A nanobody against a MecI family transcriptional regulator

A lone tryptophan marked the site, sitting next to an aspartate on a helix of the target, a MecI family transcriptional regulator from Actinomycetota. The binder was a nanobody, mutated in rounds that each began from the best design so far, the parent sequence. All structures and binding outcomes here came from computed models of the complex, and none was measured.

Target sequence: MAKRNKQLQGLLGPLETDVMEMVWRLGDATVRDVHEELRNRRDLAYTTIMTTMARLASKGLLERDTSGLAHRYRPTVSREVYAKSTVTSVVDWLVQSFPEPAMSYFVEKIDDSGDPDVLSALRASIDAQRSDEDD

Starting nanobody: QVQLVETGGGLVQPGGSLKLSCAASGSISSFLHVGWYRQAPGKQRELVATMFSAGGTVSEDSVKGRFTISRDNAKNTVYLQMNSLKPEDTAVYYCNALRLVGSEREYWGQGTQVTVSS

The predicted pose of the binder on its target:
């Protein structure tokens, strides 16, 4: 009964994020590898790391190889693809959920920033929003 | 409040092909990834293939080279082209989407049956 809330976890928590960063850096890692890397920053049990890595695999972010004595994990996508997907999906959600406040904020930031990457992201979101508004 | 609807399942002979579609009622680019899972009778649900919003894809080893995931953002639709189908591919195929923000973050379709038999 208490485990129902785990099925609704789509957002990476702080520990999941730390684990993903370690596995991206290592490229291919066991639970022990990740546990050793994190022990300076977090006092966590080996089993907590093990559960976290299994959960990331069930979310499709890690692949588990069980062919050896210790299970090895590797990322399913690069950190760069994950980061770009995160930014794209969050910005698109904001524009869809709060179109007028989001557009007002982005227009203000264009005037202040001039950053080509911000301009490119904003234009893509604006173009998608205007296409959906046509009736 | 995005809805996911799968179509394209059916009965097919070994070696045949099917193309599954997952139509979303909202923008699929607002998800971290959208893809496909399957569940055979008596087995746990397993990932088949998923596509990240920035274009990266991942597929289970057993379907690599046979299944191709693609999408059409204008139609808010994700596709699974399944070639060289085998009896072990028989399962209910579910569309799944994961989002990092908002009140609801994980979405599942109702599933479509794929049966591969001689």
């Amino acid at each position: 009964m208490a485990k129902r809330n785990k099925q609704l976890q789509g957002l990476l928590g702080p520990l999941e994020t730390d684990v993903m960063e370690m596995v991206w850096r290592l490229g291919d890692a066991t639970v022990r590898d990740v546990h050793e890397e994190l022990r300076n920053r977090r006092d966590l049990a080996y089993t907590t790391i093990m559960t976290t890595m299994a959960r990331l695999a069930s979310k499709g972010l890690l692949e588990r190889d069980t062919s050896g004595l210790a299970h090895r994990y590797r990322p399913t996508v690069s950190r760069e693809v994950y980061a770009k997907s995160t930014v794209t999906s969050v910005v698109d959600w904001l524009v869809q959920s709060f179109p007028e406040p989001a557009m007002s904020y982005f227009v203000e930031k264009i005037d202040d920033s001039g950053d080509p990457d911000v301009l490119s992201a904003l234009r893509a979101s604006i173009d998608a929003q205007r296409s959906d508004e046509d009736d | 409040q995005v809805q996911l609807v799968e179509t394209g399942g059916g009965l097919v002979q070994p070696g045949g092909s099917l193309k599954l579609s997952c139509a979303a009622s909202g923008s699929i680019s607002s998800f971290l990834h959208v893809g496909w899972y399957r569940q055979a009778p008596g087995k746990q649900r397993e990932l088949v293939a998923t596509m990240f919003s920035a274009g990266g894809t991942v597929s289970e080893d057993s379907v690599k080279g046979r299944f191709t995931i693609s999408r059409d953002n204008a139609k808010n639709t994700v596709y699974l082209q399944m070639n060289s189908l085998k009896p072990e591919d028989t399962a209910v195929y579910y569309c799944n989407a994961l989002r990092l923000v908002g009140s609801e973050r994980e979405y599942w379709g109702q599933g479509t049956q794929v049966t591969v038999s001689s």

Residues are numbered sequentially along each chain, without an antibody numbering scheme. In the starting model, S27, S29 and S30 of CDR1 gathered around target D92, and S30 also lay against the tryptophan, W93, as did R99 and V101 of CDR3. CDR2 met the same helix around target S85, while binder H33 and Y37 hydrogen-bonded to the backbone of target K59 and S58, respectively.

Round 1 tried L100P in CDR3, and the modelled interaction stayed about the same. The leucine had rested on target L11 and T86. The proline lay against target S89 and V90 instead, its backbone hydrogen-bonding to that of G10 and L11, and binder L32 picked up target T86. The trade appeared even, and the parent sequence kept L100.

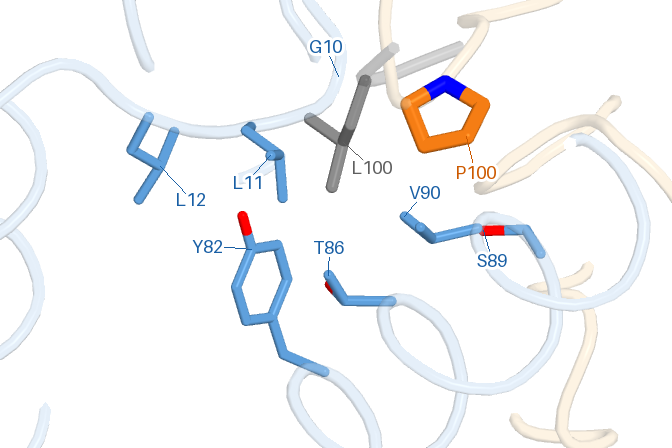
L100P near target G10, L11, T86, S89 and V90, with the old side chain gray, the new one orange and target residues blue. Dashes in these pictures mark polar contacts in a single prediction; the discussion ignores those that don't recur across predictions.

Round 2, L32W in CDR1, weakened the modelled interaction. L32 had nestled against target Y82 and S85, and with tryptophan there the nanobody could not be placed reliably. The large indole may not have fitted a space that suited leucine, and the mutation was dropped.

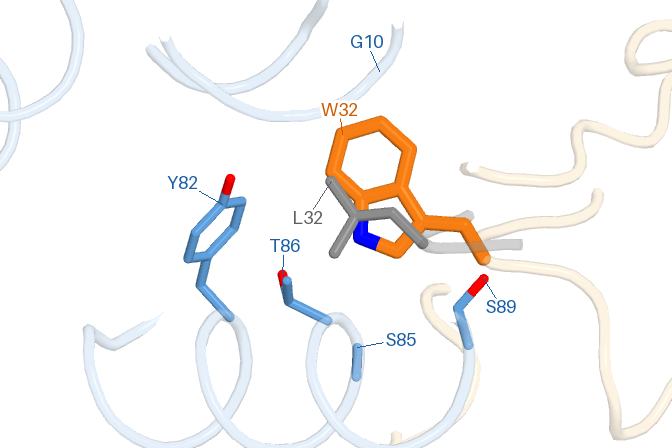
L32W with target Y82, S85, T86 and S89.

Round 3 put L32D at the same position, and the modelled interaction was again weaker, with no dependable binding arrangement. A carboxylate was probably a poor replacement for a nonpolar side chain against target Y82. Taken together, the two variants suggested that both size and hydrophobicity mattered here, and L32 stayed.

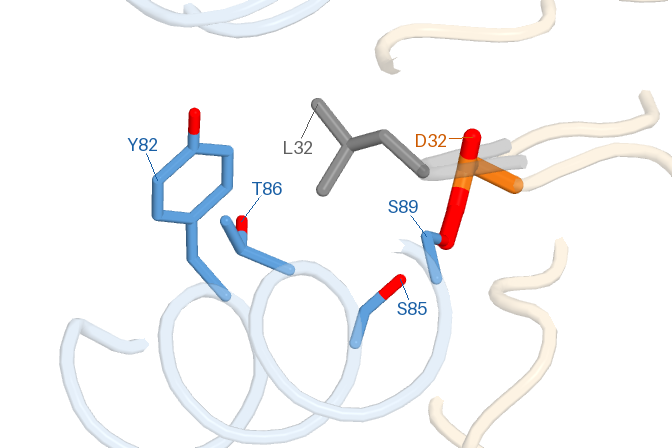
L32D beside target Y82, S85, T86 and S89.

With S29R in round 4, the modelled interaction became much stronger. This CDR1 serine had hydrogen-bonded to target D92, whereas the arginine lay against the aspartate and formed a salt bridge with it. Binder S53 also gained a hydrogen bond to target T88. Pairing a long, positive side chain with the acid was the likely source of the gain, and R29 entered the parent sequence.

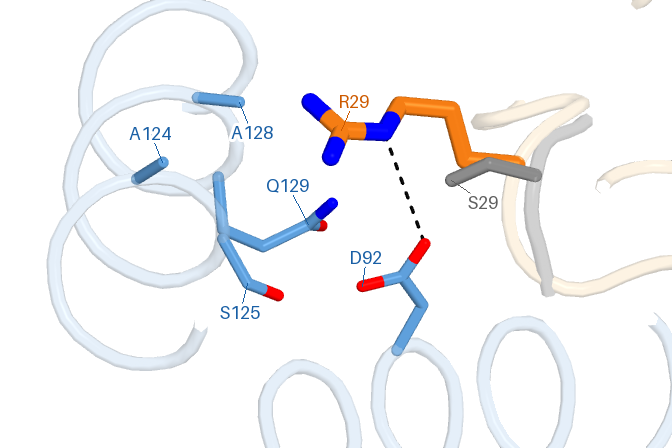
S29R with target D92, A124, S125, A128 and Q129.

Round 5 introduced G102I in CDR3, which made the modelled interaction weaker. The glycine had only grazed target W93. Isoleucine leaned on the ring and made a backbone hydrogen bond with target G10, and binder E104 gained a salt bridge to target K59. However, binder L100 lost its hold on target L11 and T86, and binder S53 its bond to T88. The new contacts seemed to cost more elsewhere than they returned, so G102 remained.

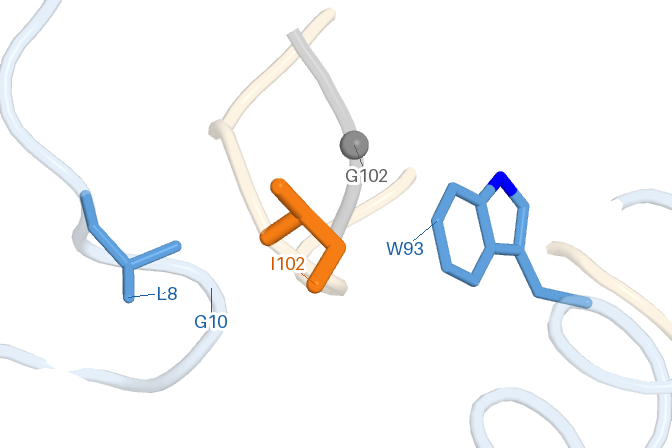
G102I among target L8, G10 and W93.

S103A, in round 6, left the modelled interaction essentially unchanged. Neither serine nor alanine at this CDR3 position kept a lasting contact with the target, so the hydroxyl probably contributed little. The mutation was not carried forward.

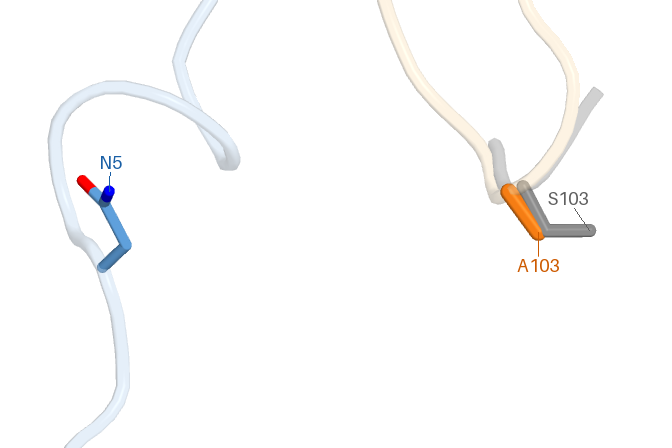
S103A shown with target N5.

In round 7, S53L in CDR2 gave a weaker modelled interaction. The serine had hydrogen-bonded to target T88 and the backbone of S85, which a leucine side chain cannot do. The nanobody settled in a different orientation, with L53 against target I110. Those polar contacts may have helped to position CDR2 on the helix, and the serine was retained.

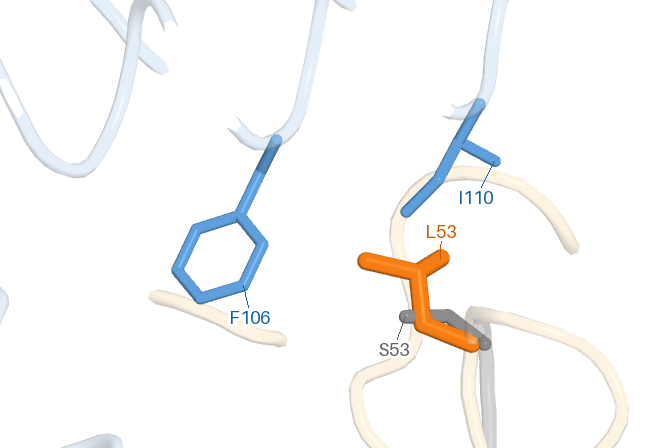
S53L near target F106 and I110, with the old binder laid onto the new pose.

Round 8 combined A54T/V58I/G102F/R105Y, and the modelled interaction weakened sharply. In the parent's CDR2, A54 had fitted against target K84 and S85, and V58 against T76. In CDR3, G102 had skimmed target W93 and R105 had hydrogen-bonded to the backbone of G10. The variant gave no trustworthy complex and was discarded. Crowding from added bulk was plausible, but no single mutation could be blamed.

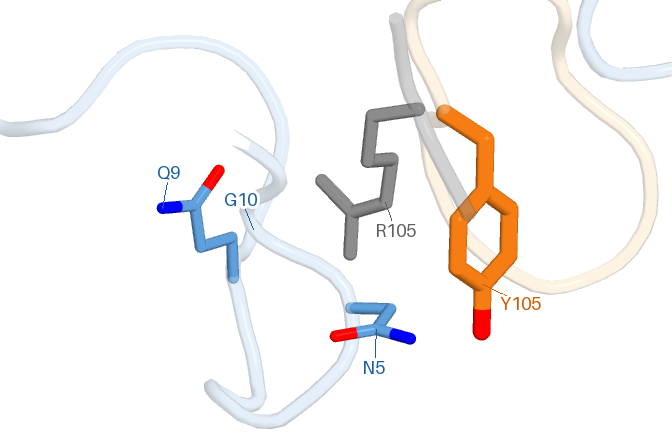
R105Y near target N5, Q9 and G10, with the variant laid onto the earlier design's pose.

Round 9 made the single CDR2 mutation V58H, and the modelled interaction grew stronger. Valine had simply rested on target T76. Histidine kept that contact and also reached target E63, lying against it and forming a hydrogen bond. This polar pairing apparently outweighed the loss of hydrogen bonds from binder S53 and R105 to the backbone of target S85 and G10, respectively. H58 joined R29 in the parent sequence.

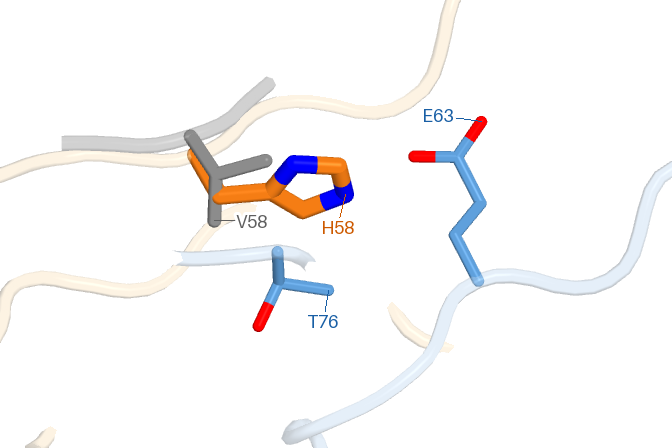
V58H with target E63 and T76.

F31T/L32V/H58N/G102Y followed in round 10 and produced a far weaker modelled interaction. Binder F31 and G102 had made only glancing contact with target S89 and W93, while L32 had sat against Y82 and S85 and H58 had bonded to E63. Shortening those last two side chains could have been costly, but without a reliable structure the cause stayed open. None of the mutations was kept.

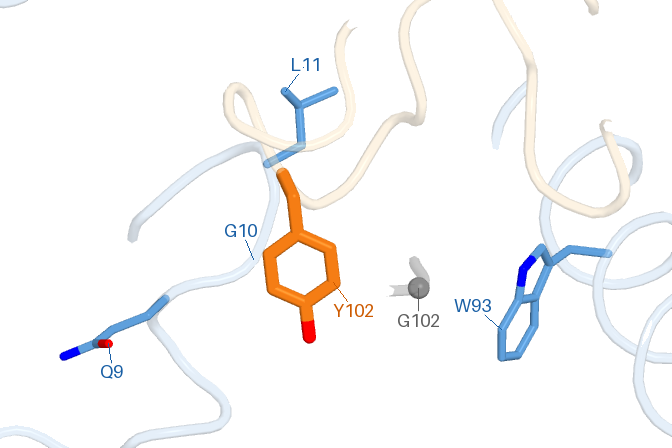
G102Y near target Q9, G10, L11 and W93, with the variant laid onto the earlier design's pose.

Round 11 tested G26V/R29L/L98K/G102M, and the modelled interaction was much weaker here too. Binder G26 had no persistent contact and G102 very little. R29L, however, removed the charge that paired with target D92, and L98K put a positive charge where a CDR3 leucine had touched target K59. Either might explain why no convincing complex emerged, though neither was isolated, and the set was dropped.

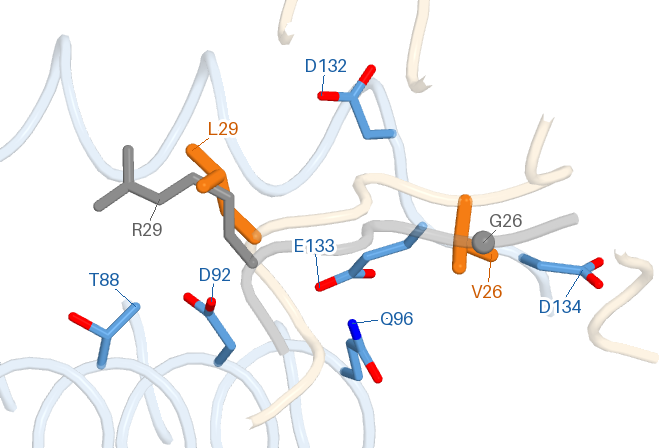
R29L and G26V with target T88, D92, Q96 and D132 to D134.

In round 12, H33N/H58N/L100S/R105G also greatly weakened the modelled interaction. The mutations spanned all three CDRs, at positions that had hydrogen-bonded to the target's K59 backbone (H33) and E63 (H58), or had lain against its L11 and T86 (L100) and G10 (R105). The variant's placement was too uncertain to show which change mattered, and the parent sequence stood.

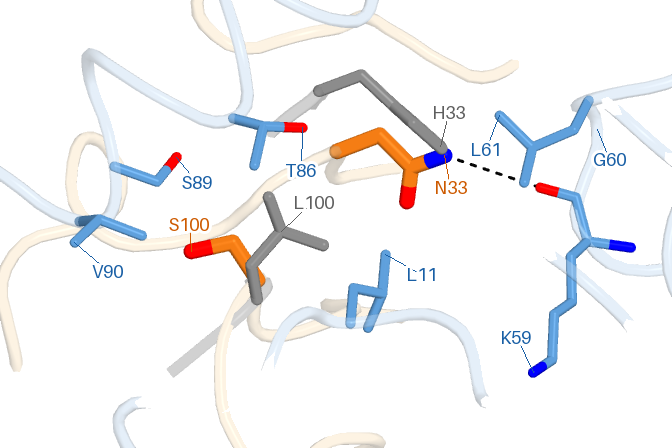
L100S and H33N with target L11, K59, G60, L61 and T86.

Round 13 made R105N in CDR3, with no appreciable effect on the modelled interaction. Arginine had lain against target G10, whereas the shorter asparagine only brushed Q9 and G10. Neither the length nor the charge of R105 seemed essential, but with nothing gained it was left in place.

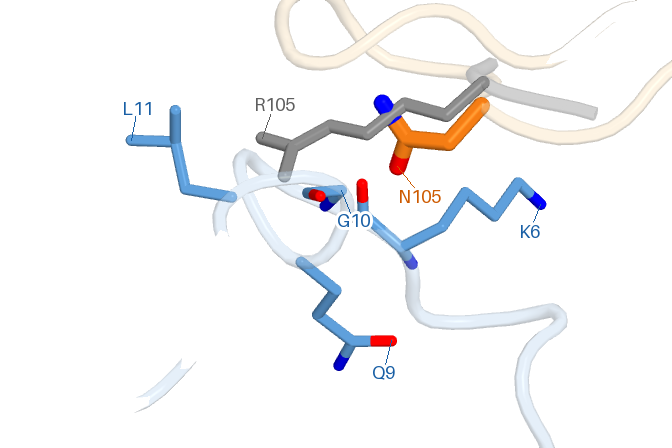
R105N beside target K6, Q9, G10 and L11.

After G56D in round 14, the modelled interaction held about level. The CDR2 aspartate made fuller contact with target V81, which glycine had scarcely reached, and binder framework residue Q44 gained a hydrogen bond to target R64. A charged group beside a valine probably offered little, and the mutation was not adopted.

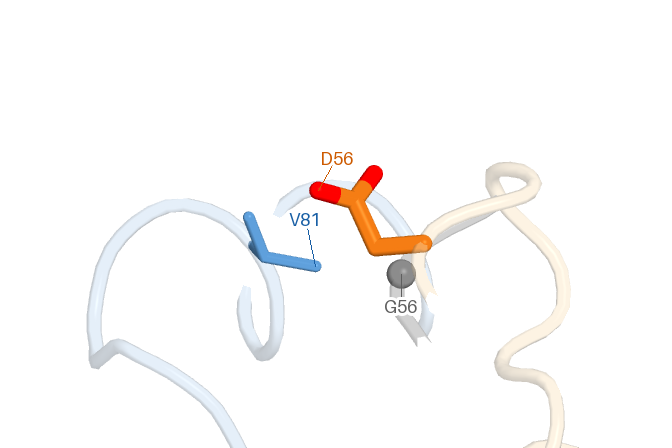
G56D next to target V81.

Round 15 combined H33N/S53H/G102P/E106N, and the modelled interaction strengthened. In CDR1, N33 preserved the hydrogen bond to the backbone of target K59. In CDR2, where serine had touched target S85 and bonded to T88, H53 spread across S85, T88, S89 and D92 and hydrogen-bonded to both T88 and D92. Unlike the leucine tried there, histidine added surface while remaining polar. In CDR3, P102 settled on target W93, and N106 bonded to the backbone of target S58, where glutamate had found no regular partner.

In the binder's framework, Y37 gained a hydrogen bond to the backbone of target A57 and contact with S58, and Q44 bonded to target R64. Binder R99 let go of target W93, and L100 of T86. H53 showed the broadest change in contacts, but the credit belonged to the four mutations together, and all entered the parent sequence.

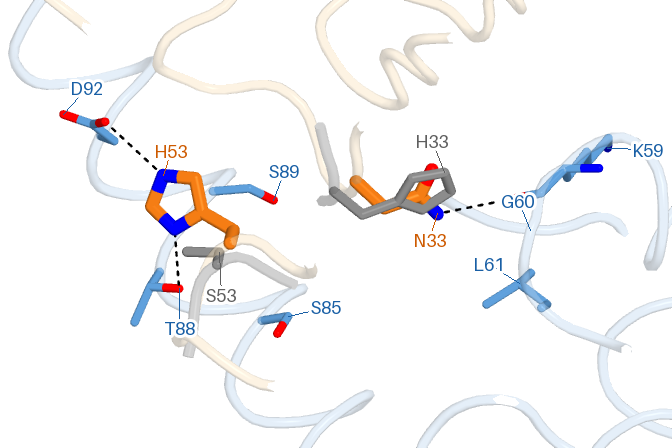
S53H and H33N with target K59, S85, T88, S89 and D92.

Round 16 brought R29S/T50L/H53N/N106K, and the modelled interaction became far weaker. The nanobody shifted to another pose, in which S29, N53 and K106 had no stable partners. Gone were the R29 salt bridge to target D92, the H53 bonds to T88 and D92, and the N106 bond to the S58 backbone. In CDR2, T50 had rested on target T76, while L50 merely grazed V77 and V81. Removing two partners of D92 at once was a plausible cause, though not an isolated one, and the variant was set aside.

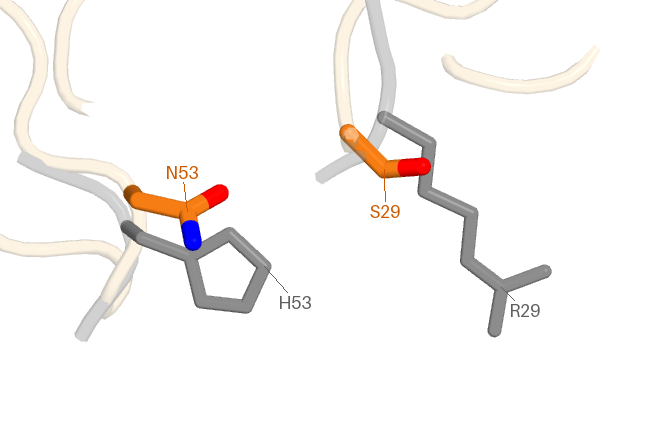
H53N and R29S, with the old binder laid onto the new pose and no target residue close enough to be drawn.

The best design was therefore that of round 15, carrying S29R/H33N/S53H/V58H/G102P/E106N. Its modelled interaction was far stronger than that of the starting nanobody, and its interface was predicted with confidence.

Final nanobody: QVQLVETGGGLVQPGGSLKLSCAASGSIRSFLNVGWYRQAPGKQRELVATMFHAGGTHSEDSVKGRFTISRDNAKNTVYLQMNSLKPEDTAVYYCNALRLVPSERNYWGQGTQVTVSS

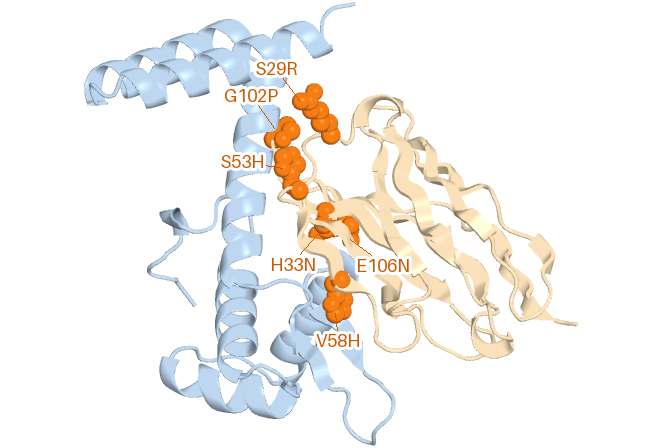
The whole final complex, with the target pale blue, the binder pale orange and side chains that differ from the start as orange spheres.

The predictions favored a binder that met the target's acidic residues with positive or hydrogen-bonding side chains. The clearest cases, each isolated by a single mutation, were arginine at binder position 29 for target D92 and histidine at 58 for target E63. They also favored a medium-sized hydrophobic residue at 32, where leucine faced target Y82 and S85, and a hydrogen-bonding side chain at 53, facing T88. Histidine at 53, proline at 102 against target W93, and asparagines at 33 and 106 along the backbone of target K59 and S58 were supported only as a group. Binder F52 on target L61, V77 and S85, V101 on target V90 and W93, and framework salt bridges from E46 and D61 to target R64 and R74 also featured in the final model, but these positions were never varied.

The changes to avoid, by the same predictions, were tryptophan or aspartate at 32, leucine at 53, isoleucine at 102, and combinations that stripped several established contacts together. The single mutations at 56, 100, 103 and 105 made little difference. Overall, the models preferred designs that kept the hydrophobic contacts around binder L32 and F52 while extending polar ones toward target D92, T88 and E63.